Engineer: A loop tryptophan stands out at this site on BUB3.3, a mitotic checkpoint protein from Arabidopsis thaliana. The binder is a nanobody, numbered sequentially rather than by an antibody scheme.

Target: MSGDRLEFENPIEDAVSRLRFSPQSNNLLVASWDSYLRLYDVESSSLSLELNSQAALLDCCFENESTSFTSGSDGFIRRYDLNAGTVDTIGRHDDISTSIVYSYEKGEVISTGFDEKIKFWDTRQRESLVFSTDAGGAVGCVTVSGNNLVVCVDASMHIYDLRNLDEAFQSYASQVEVPIRCITSVPYSRGYAVGSVDGRVAVDFPNTSCSSEIKYSFRCHPKSRNGRLDGVCINAIEFSPCGSGTFVTGDNEGYVISWNAKSRRRLNELPRYSNSIASLAFDHTGELLAIASSHTYQDAKEKEEAPQVFIHRL

Starting nanobody: QVQLQESGGGLVQPGGSLRLSCAASGGTFSSYAMSWVRQAPGEGREWVSSISWSSNSTLYADSVKGRFTIARDNVKNTLYLLMDSLKSDDTAVYYCAKHKFGIPWAIFDHWGQGTQVTVSS

Modelled complex:
């Protein structure tokens, strides 16, 4: 086990779905299936607030230091006033809502779900829902980078230009060719890194005109190791914001591994965590890595013990 | 208490068709993500198909894609599996199962008793 364990006034009582650092501070959101959104101040080592909802939370995001959002198992999109400590509902999907992200380029919240919709919310408007479009399937995960929104449906990336949402999305088949479990944008290129349900990582470059941007893939656990580690789902993939090409993967067997995307090398492996790695997040400086050791309900062998969150210093 | 009961199994010839039903009671069926899971003699359980609570999303195991169709009727609280082009490899006890929290990738928290499907000449 690596890093300092966060202490919660009330234990997290069910799976952690998502960790997110603020882009401006070391405030950490913790979304859980126990229906609580938690805000933790990592600098002071203290829990700032816990806000209850009525459903398992599946994702969260910051708009700014005072406002955040969640998506959940009941399809509702909830807005949180982090100063007042209040929650309200701004809308809903017609099935579970799997992902929620904030686009600073558009000033809008973007949510996705199993109703096969992408919904755009602007709480500055009288009606929060400002646009809805077809995802082309049930959305498993999402990333936004600049004017590009990518939603993952099975093994495909569906790519939207946020400046031209009236146009149909572009479908790009991922190199992993099995369902994508997690996706992140490559911070120094127009590429994307994905983790698959079967333990592979791919770096893909949809719509690249650069001949030097060559896609590649690999297994996180080499075949020369125990074959039991073949097919271990990659639950989380995140780049360091430092621009060095460093990224981390977290998998369903409790391994956190760091890699360099430019050199294509495995850099380091943290001591194995006692439960699956459900989520990873870098702080805005790249100096801290938040790690959720938590069951994910993807494997019945997972222990349903109280989840733990660690801060690993880099 | 959520209760699930399958019906519609039986003996059918290769290439034939069959429709399984799963009646749900004791809860709010329209909020359940549901699956069919099968178990052949001497084998482990094999996931067959899943459907989201709105019916907008359906998933199938590679072994049944194009041959089986999952459907639901939220008014009648019934889950269906329409099986076409049946093969001997499809012989199994078929269970309907409810996903925890209505989340289609989560483990199951309730199971039916099963219905036997036998594909034999």
């Amino acid at each position: 086990m690596s890093g300092d364990r966060l202490e919660f006034e009330n234990p997290i009582e069910d799976a952690v779905s998502r960790l997110r650092f603020s882009p401006q501070s070391n405030n950490l959101l913790v979304a859980s299936w126990d229906s609580y959104l938690r805000l933790y101040d990592v600098e002071s080592s203290s829990l700032s607030l816990e806000l209850n909802s009525q459903a398992a939370l599946l994702d969260c995001c910051f708009e700014n230091e005072s406002t955040s959002f969640t998506s959940g198992s009941d399809g509702f999109i909830r807005r949180y006033d982090l100063n007042a400590g209040t929650v309200d509902t701004i809308g809903r999907h017609d099935d579970i809502s799997t992902s929620i992200v904030y686009s600073y380029e558009k000033g809008e919240v973007i949510s996705t779900g199993f109703d096969e919709k992408i919904k755009f919310w602007d709480t500055r408007q009288r009606e929060s829902l400002v646009f809805s479009t077809d995802a082309g399937g049930a959305v498993g995960c999402v990333t936004v980078s600049g004017n590009n929104l990518v939603v993952c449906v099975d093994a495909s990336m569906h790519i939207y230009d946020l400046r031209n949402l009236d146009e149909a999305f572009q479908s790009y088949a991922s190199q992993v060719e099995v369902p994508i479990r997690c996706i992140t944008s490559v911070p120094y290129s127009r590429g994307y890194a994905v983790g698959s349900v079967d333990g592979r990582v791919a770096v893909d470059f949809p719509n690249t005109s650069c001949s030097s941007e060559i896609k590649y893939s690999f297994r996180c656990h080499p075949k020369s190791r125990n074959g039991r580690l073949d097919g271990v789902c990659i639950n989380a993939i995140e780049f360091s914001p430092c621009g060095s090409g460093t990224f981390v993967t977290g998998d369903n067997e409790g391994y956190v591994i760091s890699w360099n995307a430019k050199s294509r090398r495995r850099l380091n492996e943290l001591p194995r965590y006692s439960n699956s790695i459900a989520s990873l997040a870098f702080d805005h400086t790249g100096e801290l890595l938040a790690i959720a050791s938590s069951h994910t309900y993807q494997d019945a062998k997972e222990k349903e013990e109280a989840p733990q969150v660690f801060i690993h210093r880099l | 208490q959520v209760q699930l009961q399958e019906s519609g199994g039986g003996l059918v010839q290769p290439g034939g068709s069959l429709r399984l039903s799963c009646a749900a009671s004791g809860g709010t069926f329209s909020s359940y993500a549901m699956s069919w899971v099968r178990q052949a003699p001497g084998e482990g359980r094999e996931w067959v198909s899943s459907i989201s609570w709105s019916s907008n999303s359906t998933l199938y195991a590679d072994s049944v894609k194009g041959r089986f169709t999952i459907a639901r009727d939220n008014v009648k609280n019934t889950l269906y599996l329409l099986m076409d082009s049946l093969k001997s490899d499809d012989t199994a006890v078929y269970y309907c199962a409810k996903h925890k929290f209505g989340i289609p990738w989560a483990i199951f928290d309730h199971w039916g008793q099963g219905t036997q499907v036998t594909v034999s000449s």

Analyst: Every structure and binding verdict here comes from computation, not experiment. Each mutant is built on and compared with the reference, the best design so far.

Engineer: Is the S55N/I107K mutant going to bind the target worse?

Analyst: Yes, far worse, by prediction. In the binder, S55 in CDR2 only grazes target D95, while I107 in CDR3 rests against target Y297 and A300 and shares a backbone hydrogen bond with Y297. The mutant has no reliable placement. A charge may suit that nonpolar contact poorly, but neither change is isolated.

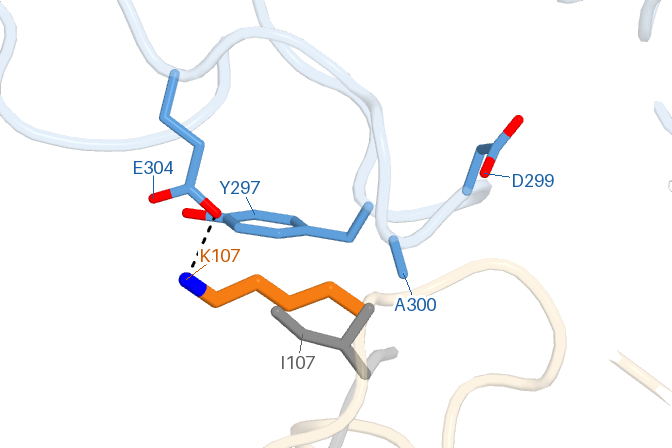
I107K near target Y297, D299, A300 and E304, with the old side chain gray, the new one orange and target residues blue. The close-ups each come from a single predicted structure, whose polar contacts are dashed; some don't hold up in repeat predictions, and the text doesn't count them.

Engineer: Does N56H/G102I give the target a stronger partner than the reference?

Analyst: No, a much weaker one is predicted. Binder N56 lies against target D115, and G102 in CDR3 skims target I96. No convincing pose remains. Isoleucine might strain a loop that needs glycine, though the histidine could equally be responsible.

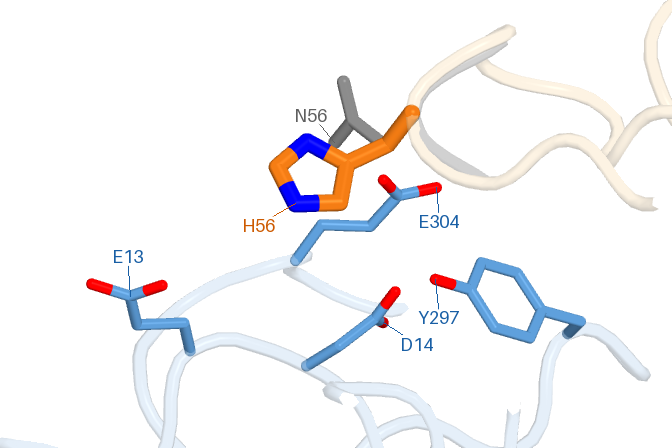
N56H with target E13, D14, Y297 and E304, the reference overlaid on the mutant's pose.

Engineer: What's S57A/I107V likely to do to binding?

Analyst: Likely enhance it greatly, as modelled, so this becomes the reference. Binder A57 in CDR2 keeps serine's contact with target F114. V107 still meets target Y297 but gives up the backbone bond and the A300 contact. Elsewhere, binder F101 gains a backbone hydrogen bond to target S73, and the bonds around target D95 rearrange. Smaller side chains may let the loops settle differently, but this pair alone cannot divide the credit.

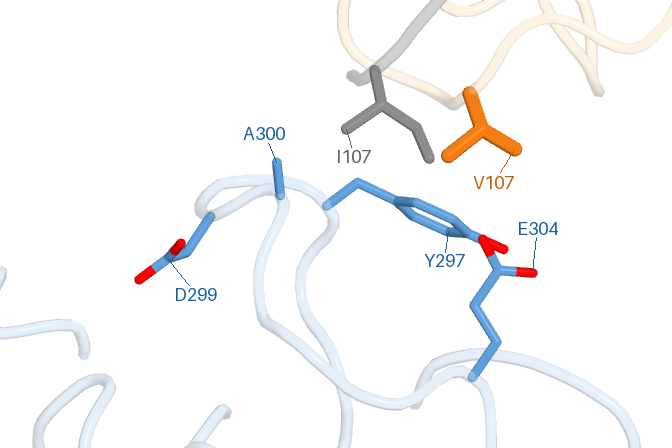
I107V beside target Y297, D299, A300 and E304.

Engineer: Verdict on K100S?

Analyst: Highly detrimental to predicted binding. Binder K100 in CDR3 forms a salt bridge with target D14, and with serine the nanobody's position becomes uncertain. Losing a long, positive side chain near an acidic loop is a plausible cause.

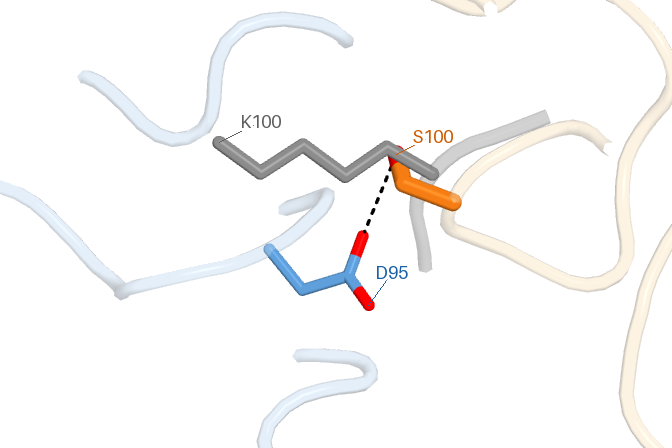
K100S with target D95, the reference overlaid on the mutant's pose.

Engineer: Is S52N going to bind worse?

Analyst: Yes, it is expected to be much worse. Binder S52 in CDR2 hydrogen-bonds to target D95, and the mutant finds no dependable pose. Asparagine can also donate hydrogen bonds, so serine's short reach probably matters.

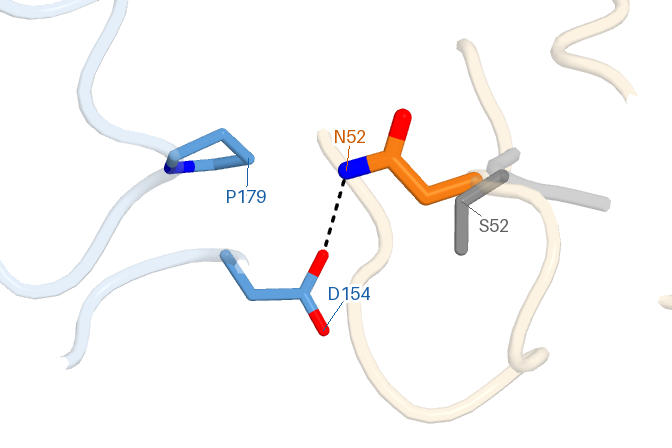
S52N with target D154 and P179, the reference overlaid on the mutant's pose.

Engineer: Does going back with V107I make a stronger partner?

Analyst: No, a weaker one, as computed. Isoleucine restores the backbone bond to target Y297, but binder K100 loses its salt bridge and N56 leaves target D95. This isolates valine as helpful when A57 is present, and shows that a recovered hydrogen bond need not improve the whole interface.

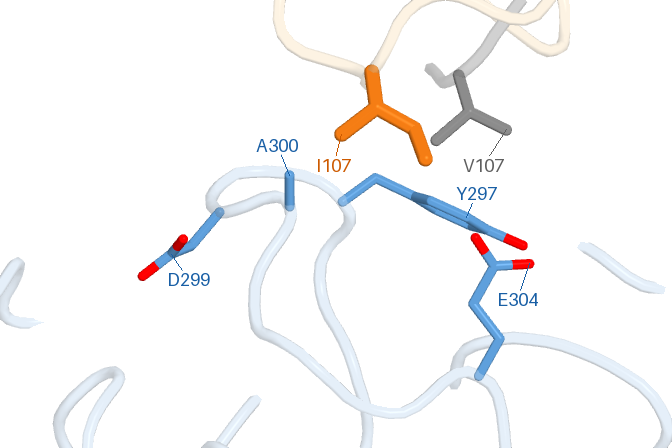
V107I beside target Y297, D299, A300 and E304.

Engineer: What's L59Y likely to do?

Analyst: Likely diminish binding, the prediction says. Binder L59 in CDR2 has no consistent target contact, whereas tyrosine reaches target F114. However, the binder's K100 salt bridge disappears, and its W53 and S54 gain bonds to target D95 as N56 loses one. Those shifts may outweigh the new contact.

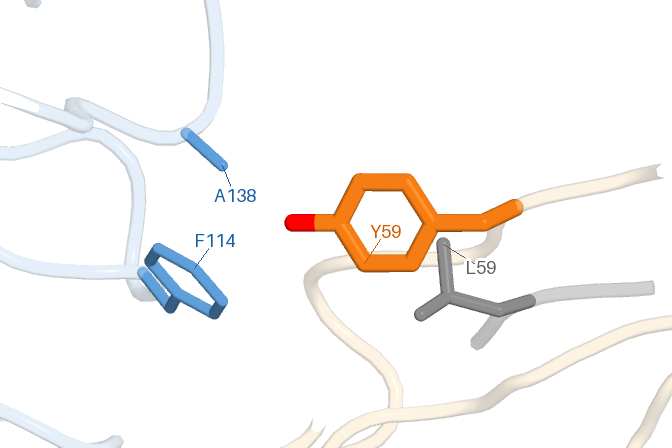
L59Y beside target F114 and A138.

Engineer: Verdict on L59F?

Analyst: Beneficial for predicted binding, and it becomes the reference. Phenylalanine also reaches target F114, with the other contacts undisturbed. Pairing two aromatic rings seems useful here, and tyrosine's hydroxyl may be what offsets that benefit.

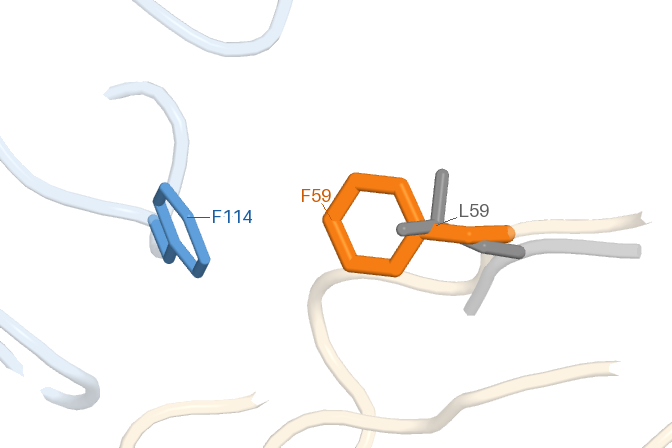
L59F beside target F114.

Engineer: Is S54G going to bind worse?

Analyst: Yes, far worse, as modelled. Binder S54 hydrogen-bonds to the backbone of target D94, and touches target D95 while bonding to it through its own backbone. The mutant cannot be placed with confidence. Glycine removes the hydroxyl and may also loosen this stretch of CDR2.

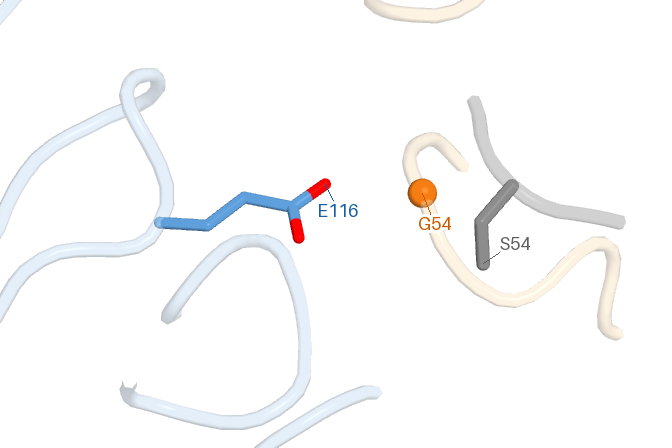
S54G with target E116, the reference overlaid on the mutant's pose.

Engineer: Does K100T give the target a stronger partner?

Analyst: No, a far weaker one is expected. In this reference, binder K100 only brushes target D14. Threonine sits against target Y297 instead, while binder W53 loses target D74 and N56 loses D95. Both short, neutral replacements fare badly, suggesting that length or charge matters, though so faint a lysine contact doesn't explain the size of the drop.

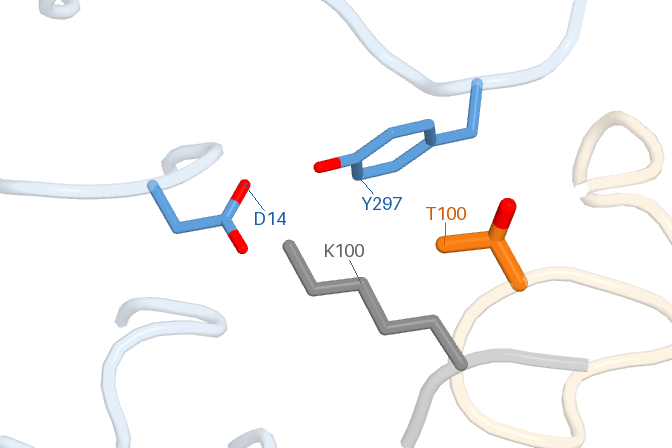
K100T beside target D14 and Y297.

Engineer: What's S55G likely to do to binding?

Analyst: Likely enhance it, by prediction, making this the reference. Binder residue 55 hardly meets target D95 either way, and neighboring N56 loses its hold on D95. The contacts don't explain the gain; glycine may simply ease the CDR2 turn.

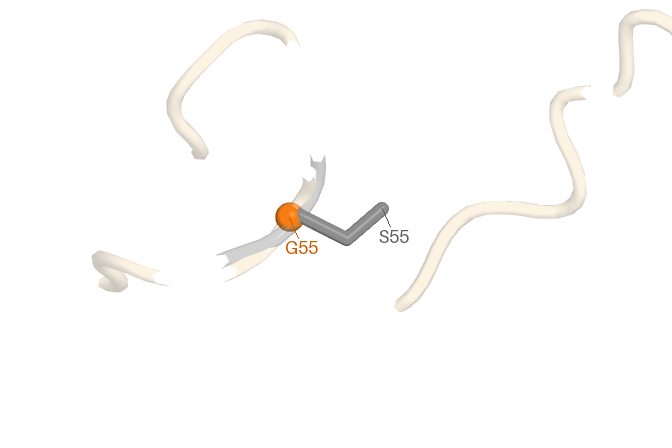
Close-up of S55G, with no target residue near enough to draw.

Engineer: Verdict on I103Y/W105I?

Analyst: Severely detrimental to computed binding. In CDR3, I103 nestles against target W33 and S73, and W105 against target W33, F114 and Y297. The mutant has no trustworthy pose. Enlarging one side chain and shrinking the other probably spoils the fit to this aromatic surface, though either could dominate.

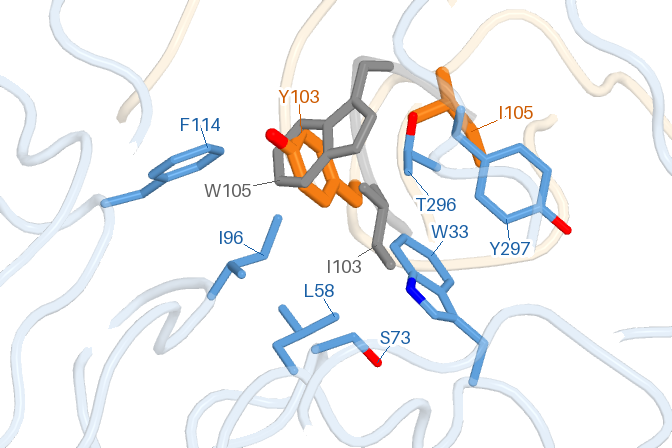
I103Y/W105I among target W33, L58, S73, I96, F114, T296 and Y297.

Engineer: Is W53R/S54K going to bind worse?

Analyst: Yes, much worse in the prediction. Binder W53 covers target D74, D94 and D95 and hydrogen-bonds to the S73 backbone, while binder S54 bonds to D94 and D95. Positive charges might seem suited to those aspartates, yet no clear pose emerges. Shape and bond geometry may count for more, although the changes aren't separated.

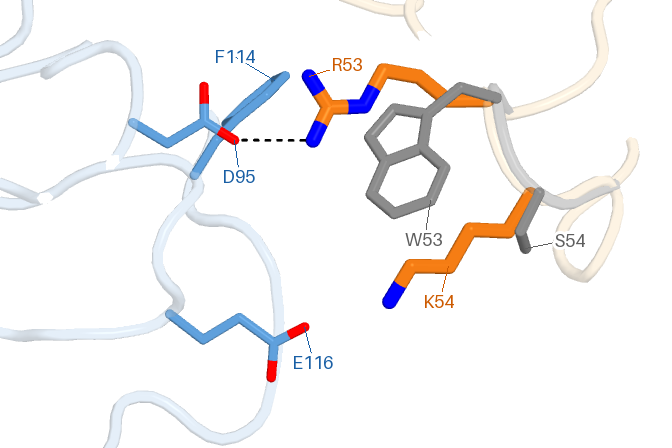
W53R/S54K with target D95, F114 and E116, the reference overlaid on the mutant's pose.

Engineer: Does W53Y make a stronger partner than the reference?

Analyst: No, a weaker one is predicted. Tyrosine hydrogen-bonds to the backbones of target S73, D74 and I96, and its packing shifts to D95 and I96. Binder K100 gains a salt bridge with target E304, but F101 loses its bond to target S73, and P104 and W105 lose target I96 and W33, respectively. The larger tryptophan ring may help keep CDR3 seated.

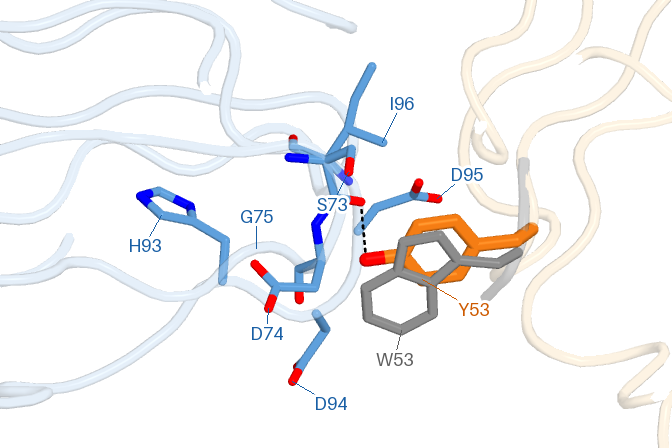
W53Y among target S73, D74, G75, H93, D94, D95 and I96.

Engineer: Which design comes out best overall?

Analyst: The one carrying S55G/S57A/L59F/I107V. It has a confidently modelled interface and is predicted to bind far better than the start.

Its sequence: QVQLQESGGGLVQPGGSLRLSCAASGGTFSSYAMSWVRQAPGEGREWVSSISWSGNATFYADSVKGRFTIARDNVKNTLYLLMDSLKSDDTAVYYCAKHKFGIPWAVFDHWGQGTQVTVSS

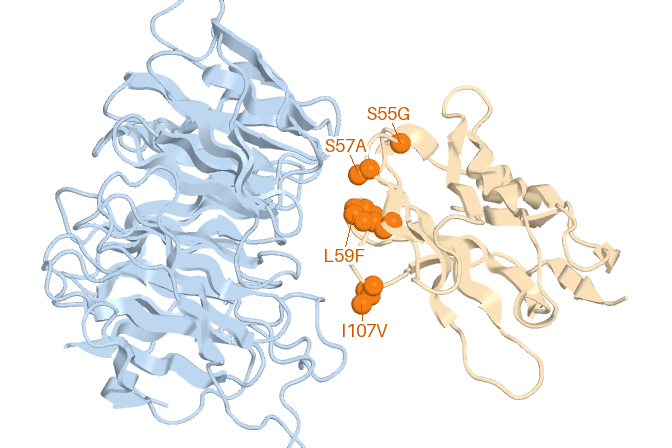
The whole final complex, target pale blue and binder pale orange, with side chains that differ from the start as orange spheres.

Engineer: What does this target want from a binder?

Analyst: The predictions favor a CDR2 that meets the acidic loop around target D95 with small hydroxyl groups at S52 and S54 and a broad ring at W53. They prefer glycine at 55 and phenylalanine at 59, which joins A57 against target F114. In CDR3, they favor hydrophobic F101, I103, P104, W105 and A106 across target W33, I96, F114 and Y297, with lysine at 100 and compact valine at 107.

They disfavor short, neutral residues at binder position 100, asparagine at 52, glycine at 54, and tyrosine at 53 or 59. On the evidence of paired changes only, they also argue against positive charges at 53, 54 and 107, added bulk at 55, 56 and 102, and trading side-chain sizes between 103 and 105.